Engineer: The target is an NlpC/P60 domain-containing protein from Pseudomonadota: MRVILILFSVLYLSGCLGQPPQALEKPGVYKQVLAVNLSNGPLVKQLLLDQYAEWKGTPYKLGGLNKKGIDCSGFIFMTFKFKLGLAIPRSTELQVKEGIEVSKDQLRTGDLVFFKTGLSVRHVGVYLGDSKFLHASKRVGVTISSLKNSYWSSHYWVSKRM

The starting design is a 66-residue minibinder: QSLKELIRRIFRIIFSIMEKILKNMTNPEERDKFLEYYLELIDIFEKFDPSLANKLYDFYFKFRNQ

Folding the sequences together gives this model.
């Protein structure tokens, strides 16, 4: 149903391509973010804390990718792309298939931590060290939470090193 | 397999058309709304071609950060 609606929208708007547009400013020059060496723990932690400072309190929104709302995998996608310079998939389903599995005991800053928070509901965050992780929480938005918290520890699933 | 490839080709055409439309839109509110449709379509498409989806996200961010 949504694909059909999107296709109708594209077809409807295609009829408007015959007119010269008003001058559009070209998209601005994007700074390329160089890929960060993920083994550089202090740098990765600094960049993740900078990301938290920039995004803290951003509300949760399923499918969101901006400061008005963002979801858990979207926040991880944005963080890796724009702070760490690394392309990863957008969806949790694909993110959990990336990297190598890491035991909870061997987590390092930058590792992804995944949770099963409902029957078919998955959640993801990025490890900061000291049993803490940065994520977009459904309840409070972008925040830092603890793996020692009973809710998160009981829903822990798997971790991946990218 | 042949159906999956047909779907991928159809999506590439749709994205090409949508990008051309976006480049010619002048009303920021209408452009932002259309860009949300573009984003939704990338989300649907990702399972068919994750690598291309990442490039389509690049285009999305380029225009959103105007």
């Amino acid at each position: 149903m949504r694909v059909i609606l999107i296709l109708f929208s594209v077809l409807y708007l295609s009829g408007c391509l015959g007119q010269p547009p008003q001058a559009l400013e070209k998209p601005g020059v994007y700074k390329q973010v160089l890929a960060v060496n993920l083994s550089n723990g202090p740098l990765v932690k600094q960049l993740l804390l900078d990301q938290y400072a920039e995004w803290k309190g951003t509300p949760y929104k399923l499918g969101g990718l901006n400061k008005k709302g963002i979801d858990c995998s979207g926040f991880i996608f944005m963080t890796f792309k724009f702070k760490l310079g690394l392309a990863i998939p957008r969806s949790t389903e694909l993110q959990v298939k990336e990297g190598i599995e890491v035991s909870k005991d061997q987590l390092r800053t930058g590792d992804l931590v995944f949770f099963k928070t409902g029957l078919s509901v998955r959640h993801v965050g990025v490890y900061l060290g000291d049993s803490k992780f940065l994520h977009a929480s459904k309840r409070v938005g972008v925040t830092i939470s603890s793996l020692k918290n009973s809710y998160w520890s009981s829903h822990y699933w798997v971790s991946k090193r990218m | 397999q042949s159906l999956k490839e047909l779907i991928r080709r159809i999506f590439r055409i749709i994205f090409s058309i949508m990008e051309k439309i976006l480049k010619n839109m002048t009303n920021p509110e209408e452009r932002d709304k259309f860009l949300e449709y573009y984003l939704e379509l990338i989300d649907i498409f990702e399972k068919f071609d994750p690598s291309l989806a990442n490039k389509l996200y690049d285009f999305y961010f380029k225009f959103r950060n105007q």

What is the site like?

Analyst: It spans a hydrophobic helix near the target's N-terminus, several loops, and a helical patch around F77 and K81. The starting binder has no reliable placement. Nothing here is synthesized or tested; all structures and binding effects are predictions. Each candidate is compared with the template, the best design so far.

Engineer: By your best estimate, does N54->D, in the binder's third helix, strengthen, weaken or preserve binding?

Analyst: Weakens, by this estimate. It adds a negative charge, but neither version has a dependable pose, so contacts cannot explain why.

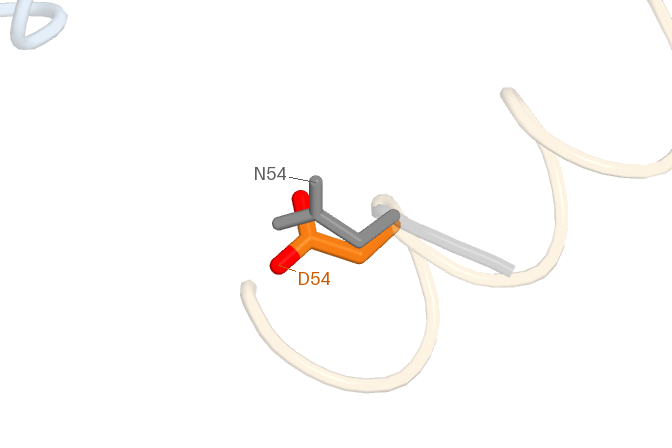
N54->D, with no target residue nearby; close-ups show old side chains in gray, new ones in orange and target residues in blue. Each close-up shows one of several predicted models, with close polar atoms joined by dashes; only those that persist from model to model count as bonds in the text.

Engineer: Classify Y37->K, in the second helix, as affinity-enhancing, affinity-reducing or neutral.

Analyst: Affinity-enhancing, as predicted. The binder now finds a credible pose, with its lysine grazing target I6. So faint a contact hardly explains the gain. This becomes the template.

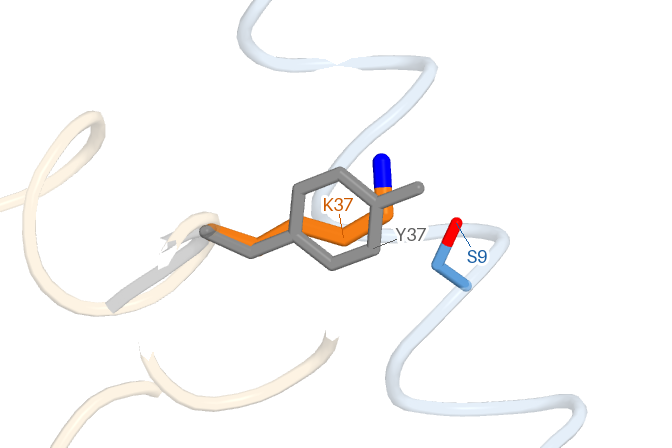
Y37->K beside target S9.

Engineer: Are I44->V and N54->G tolerated together without loss of affinity?

Analyst: No, predicted affinity falls sharply, and the pose becomes uncertain. In the template, I44 rests against target R2 and V3, while N54 skims target F77 and A87 to P89. Valine shortens the reach and glycine tends to destabilize helices, so either could be responsible.

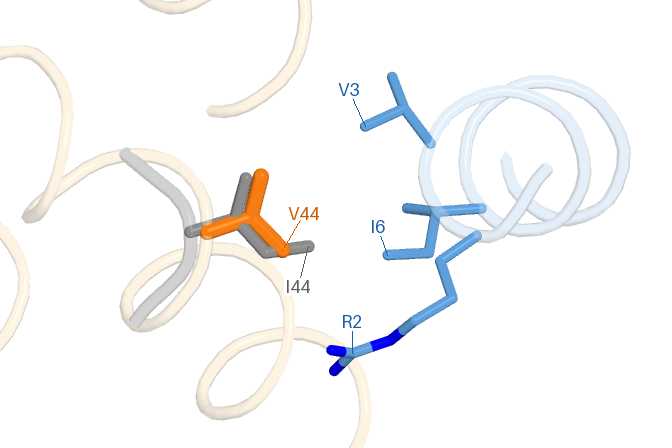
I44->V with target R2, V3 and I6.

Engineer: Does L39->F, in the second helix, strengthen binding?

Analyst: No, modelled binding gets much weaker, with no settled pose. The binder's leucine nestles against target L65, where a rigid aromatic ring is probably too bulky.

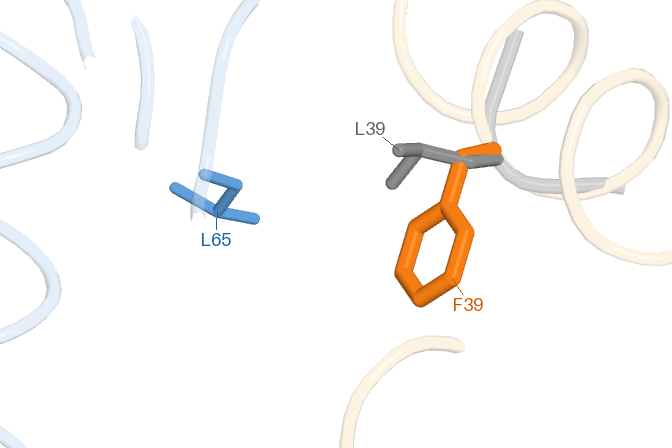
L39->F with target L65.

Engineer: What is your estimate for F63->M, in the third helix?

Analyst: It strengthens binding, by this estimate. Neither side chain keeps contact with the target, so the effect looks indirect. The binder shifts, its N65 settling against target Y30 as its D58 loses a hydrogen bond to that tyrosine. The mutation carries forward.

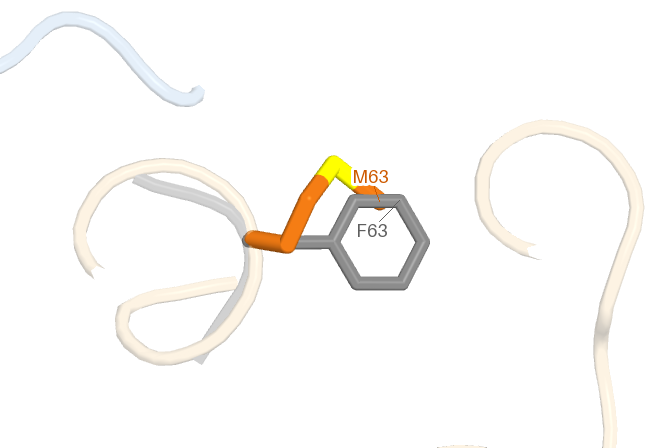
F63->M, with no target residue nearby.

Engineer: How would you classify N24->A with E40->M?

Analyst: Strongly affinity-reducing in the prediction, and no reliable pose remains. Both swap polar side chains for nonpolar ones, in the first and second helices. Neither original residue steadily touches the target, so contacts leave this unexplained.

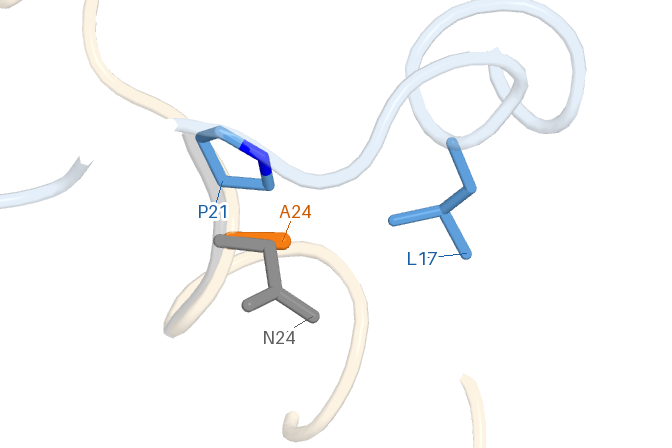
N24->A with target L17 and P21.

Engineer: Is I44->Q with E46->D tolerated?

Analyst: No, much of the predicted affinity is lost, along with a clear pose. Binder E46 hydrogen-bonds to the backbone of target R90 and S91 and to the S91 side chain, while lying against P89, R90 and L94. Aspartate, one carbon shorter, may not reach. But glutamine also brings polarity near target V3 and I6, so the blame cannot be assigned.

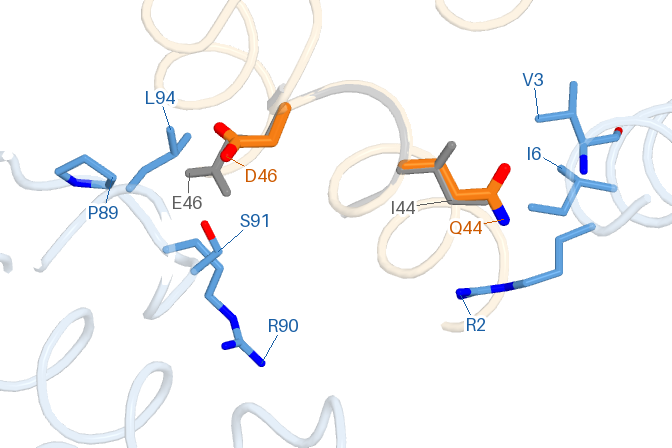
E46->D and I44->Q with target R2, V3, I6, P89, R90, S91 and L94.

Engineer: Does I14->L, in the first helix, strengthen binding?

Analyst: No, predicted binding stays about the same. Both isomers sit against target L7, which apparently accepts either hydrophobic shape. The template keeps isoleucine.

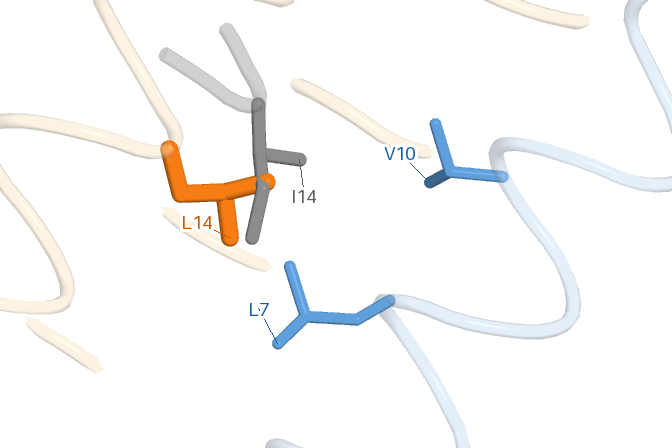
I14->L with target L7 and V10.

Engineer: Would you expect D43->N with Q66->D to strengthen, weaken or preserve binding?

Analyst: Strengthen it, by this estimate. Binder D43 only brushes target G63 and R90, whereas asparagine hydrogen-bonds to the G63 backbone, perhaps because its amide can donate as well as accept. The pose shifts, bringing binder Y57 against target L65. Binder residue 66 has no lasting contact either way, though it may contribute. Both mutations enter the template.

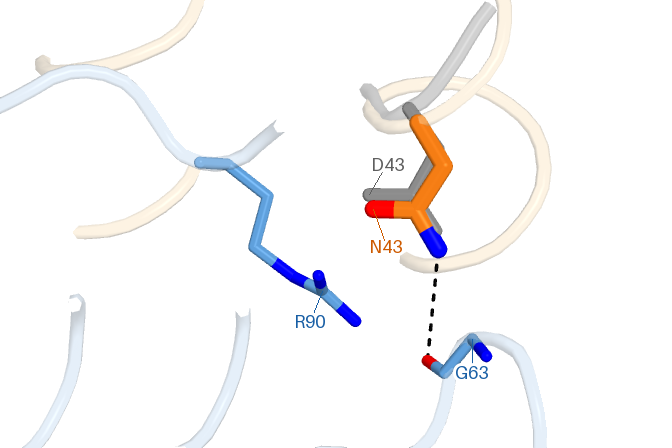
D43->N with target G63 and R90.

Engineer: Classify the candidate combining F11->E, I17->L and E30->K.

Analyst: Predicted to be strongly affinity-reducing, with no trustworthy pose. In the template, F11 leans on target V3, I17 grazes target V10, and E30 has no regular partner. A charge beside that hydrophobic helix is a plausible cause, but this candidate cannot separate the three.

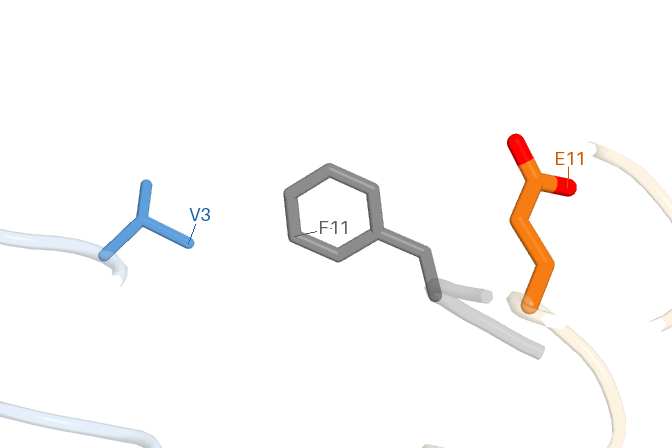
F11->E with target V3.

Engineer: Is L41->V with N54->Q tolerated?

Analyst: No, computed affinity drops steeply and the placement becomes unreliable. Binder L41 presses on target I6, while N54 lightly meets target F77 and I88. Valine is shorter and less suited to helices, and glutamine needs more room, so either might be the cause.

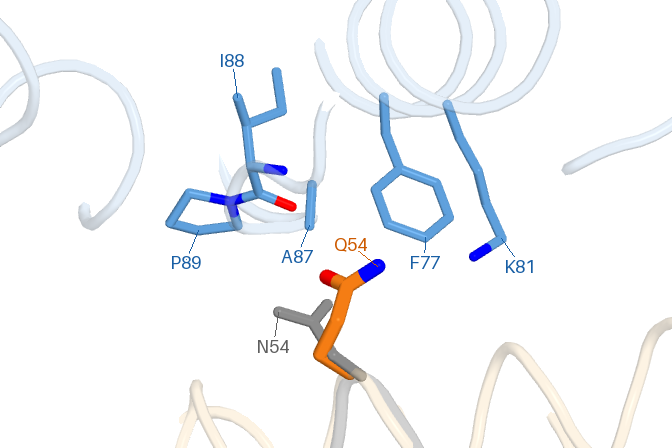
N54->Q with target F77, K81, A87, I88 and P89.

Engineer: Does K4->L, early in the first helix, strengthen binding?

Analyst: No, modelled binding is essentially unchanged. Neither residue engages the target, so the added hydrophobic surface has no partner there. The template stands.

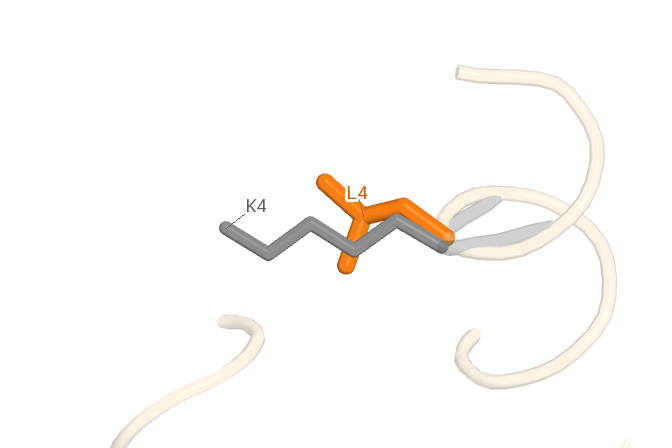
K4->L, with no target residue nearby.

Engineer: What is your estimate for D32->E, in the second helix?

Analyst: It preserves binding, by this estimate. Neither acid holds a target contact. A shift lets binder N65 hydrogen-bond to the backbone of target Y30, without a net gain, so the template is unchanged.

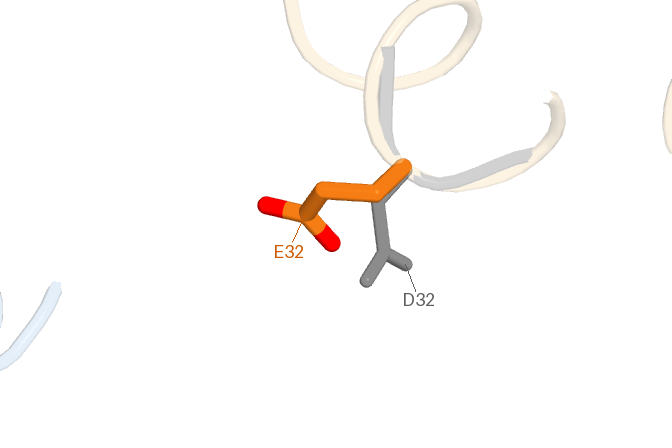
D32->E, with no target residue nearby.

Engineer: Classify E46->S, F61->Y and D66->Q together.

Analyst: Strongly affinity-reducing, as modelled, and the pose is no longer dependable. Serine is probably too short for E46's bonds to target R90 and S91. Binder F61 sits among target Y30, L65, F77, M78, K81 and F82, a largely hydrophobic pocket that may resist a hydroxyl. Binder D66 has no steady partner. No single mutation is isolated.

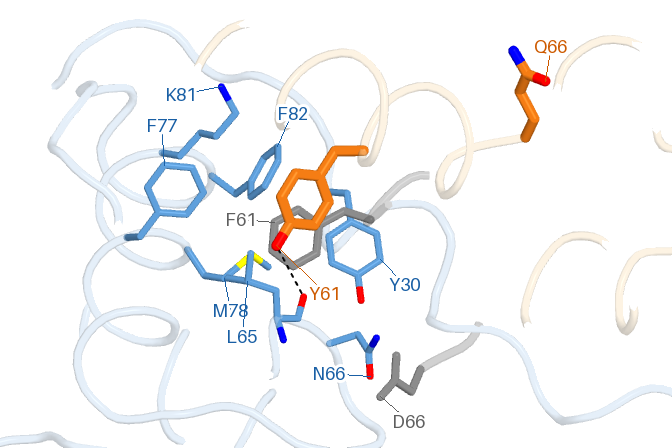
F61->Y and D66->Q with target Y30, L65, N66, F77, M78, K81 and F82.

Engineer: Is F11->E tolerated on its own?

Analyst: No, predicted affinity falls heavily, leaving no convincing pose. This mutation alone is therefore enough to account for the earlier triple's loss. Glutamate replaces a ring lying against target V3, and may suit neither that nonpolar surface nor the binder's own packing.

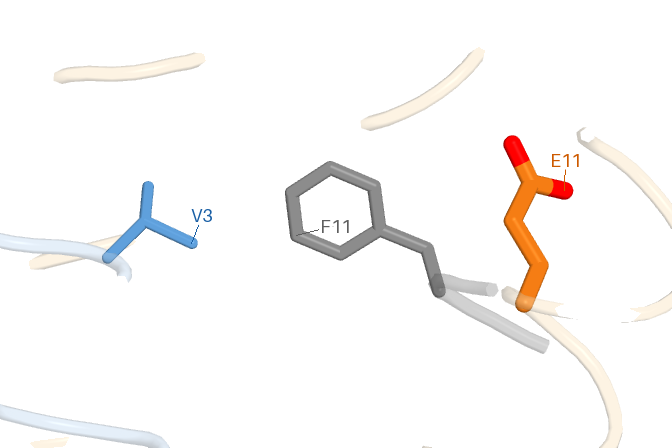
F11->E alone, with target V3.

Engineer: Does E40->I with E46->L strengthen binding?

Analyst: No, predicted binding gets far weaker. Leucine still touches target R90 but cannot make E46's hydrogen bonds, and isoleucine loses E40's faint contact with target I6. The binder shifts: its Y60 gains a hydrogen bond to target N66, but its F11 leaves target V3 and its F34 leaves target V10 and L13. The lost E46 bonds are a likely cause, though the paired mutation prevents certainty.

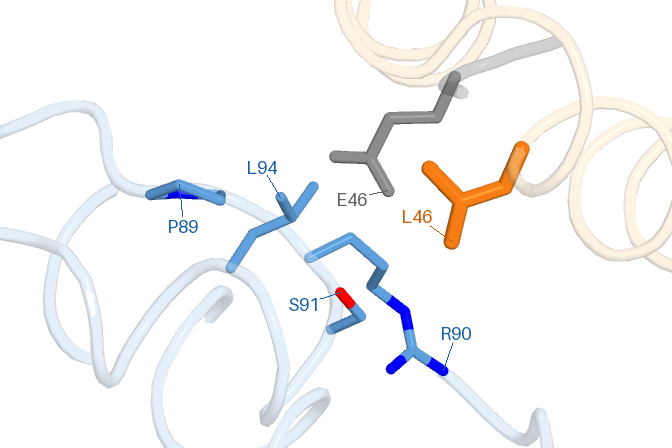
E46->L with target P89, R90, S91 and L94.

Engineer: What do you estimate for N24->Q, D32->E and R64->Q together?

Analyst: They strengthen binding, by this estimate. Binder E32 now forms a salt bridge with target K68. Binder Q64 lies against target Y30, whereas the arginine only skims target N66, and binder N65 bonds to the Y30 backbone. Binder residue 24 gives up slight contacts with target Q19 and P21, and the shifted pose separates binder F11 from target V3, and binder M18 and F34 from target V10. D32->E alone is predicted neutral, so the gain seems to need at least one companion. All three join the template.

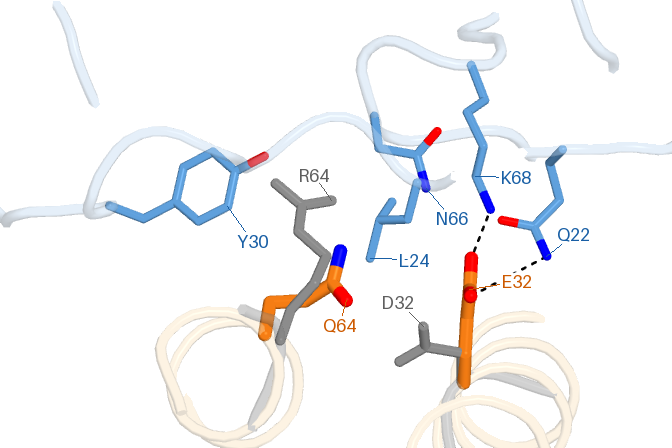
R64->Q and D32->E with target Q22, L24, Y30, N66 and K68.

Engineer: Classify N54->Q alone on this template.

Analyst: Affinity-enhancing, in the prediction. Asparagine merely brushes target F77 and I88, while the longer glutamine hydrogen-bonds to the I88 backbone. The pose adjusts, returning binder F11 to target V3 and binder F34 to target V10. This casts suspicion on L41->V in the earlier pairing, although the template has since changed. The mutation is kept.

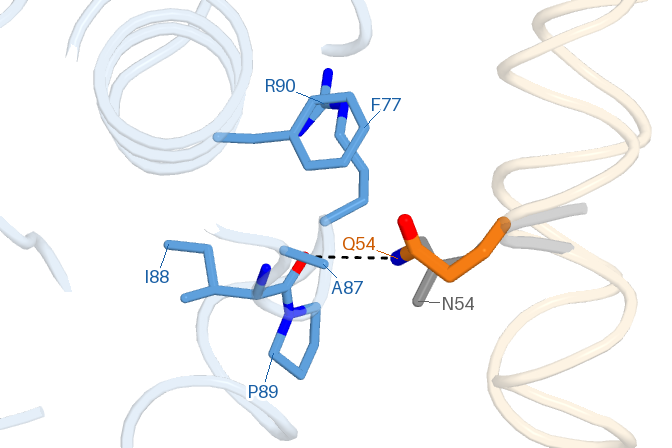
N54->Q with target F77, A87, I88, P89 and R90.

Engineer: Which design comes out best overall?

Analyst: That last candidate, carrying N24->Q, D32->E, Y37->K, D43->N, N54->Q, F63->M, R64->Q and Q66->D. It has a confidently modelled interface and is predicted to bind far better than the start.

Its sequence is: QSLKELIRRIFRIIFSIMEKILKQMTNPEEREKFLEKYLELINIFEKFDPSLAQKLYDFYFKMQND

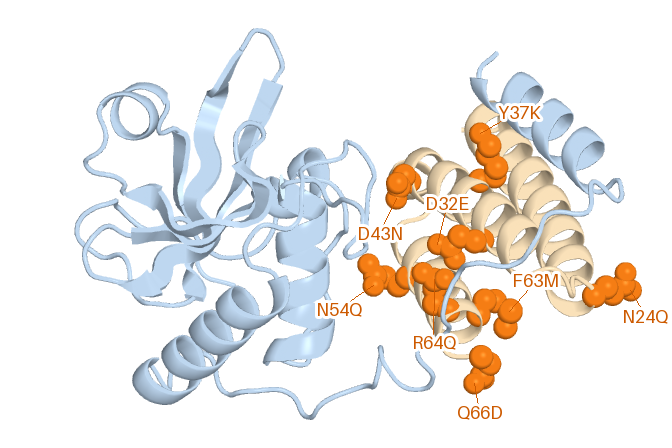
The final complex, with the target pale blue, the binder pale orange and side chains that differ from the start as orange spheres.

Engineer: So what does this target want from a binder?

Analyst: The predictions favor hydrophobic side chains along the target's N-terminal helix: binder F11 on V3, L41 on I6, isoleucine or leucine at 14 on L7, and F34 on V10. Binder F61 fills the pocket around target F77, M78 and F82, while binder L39 and Y57 meet target L65.

They also favor polar side chains that reach the target's backbone: binder E46 to R90 and S91, N43 to G63, Q54 to I88, and N65 to Y30. Binder Q64 rests against that same tyrosine, and binder D58 forms a salt bridge with target K81.

They argue against glutamate at binder position 11 and an aromatic ring at 39. Replacing E46, altering F61 or I44, and shortening L41 also look risky, though those changes appear only in combinations.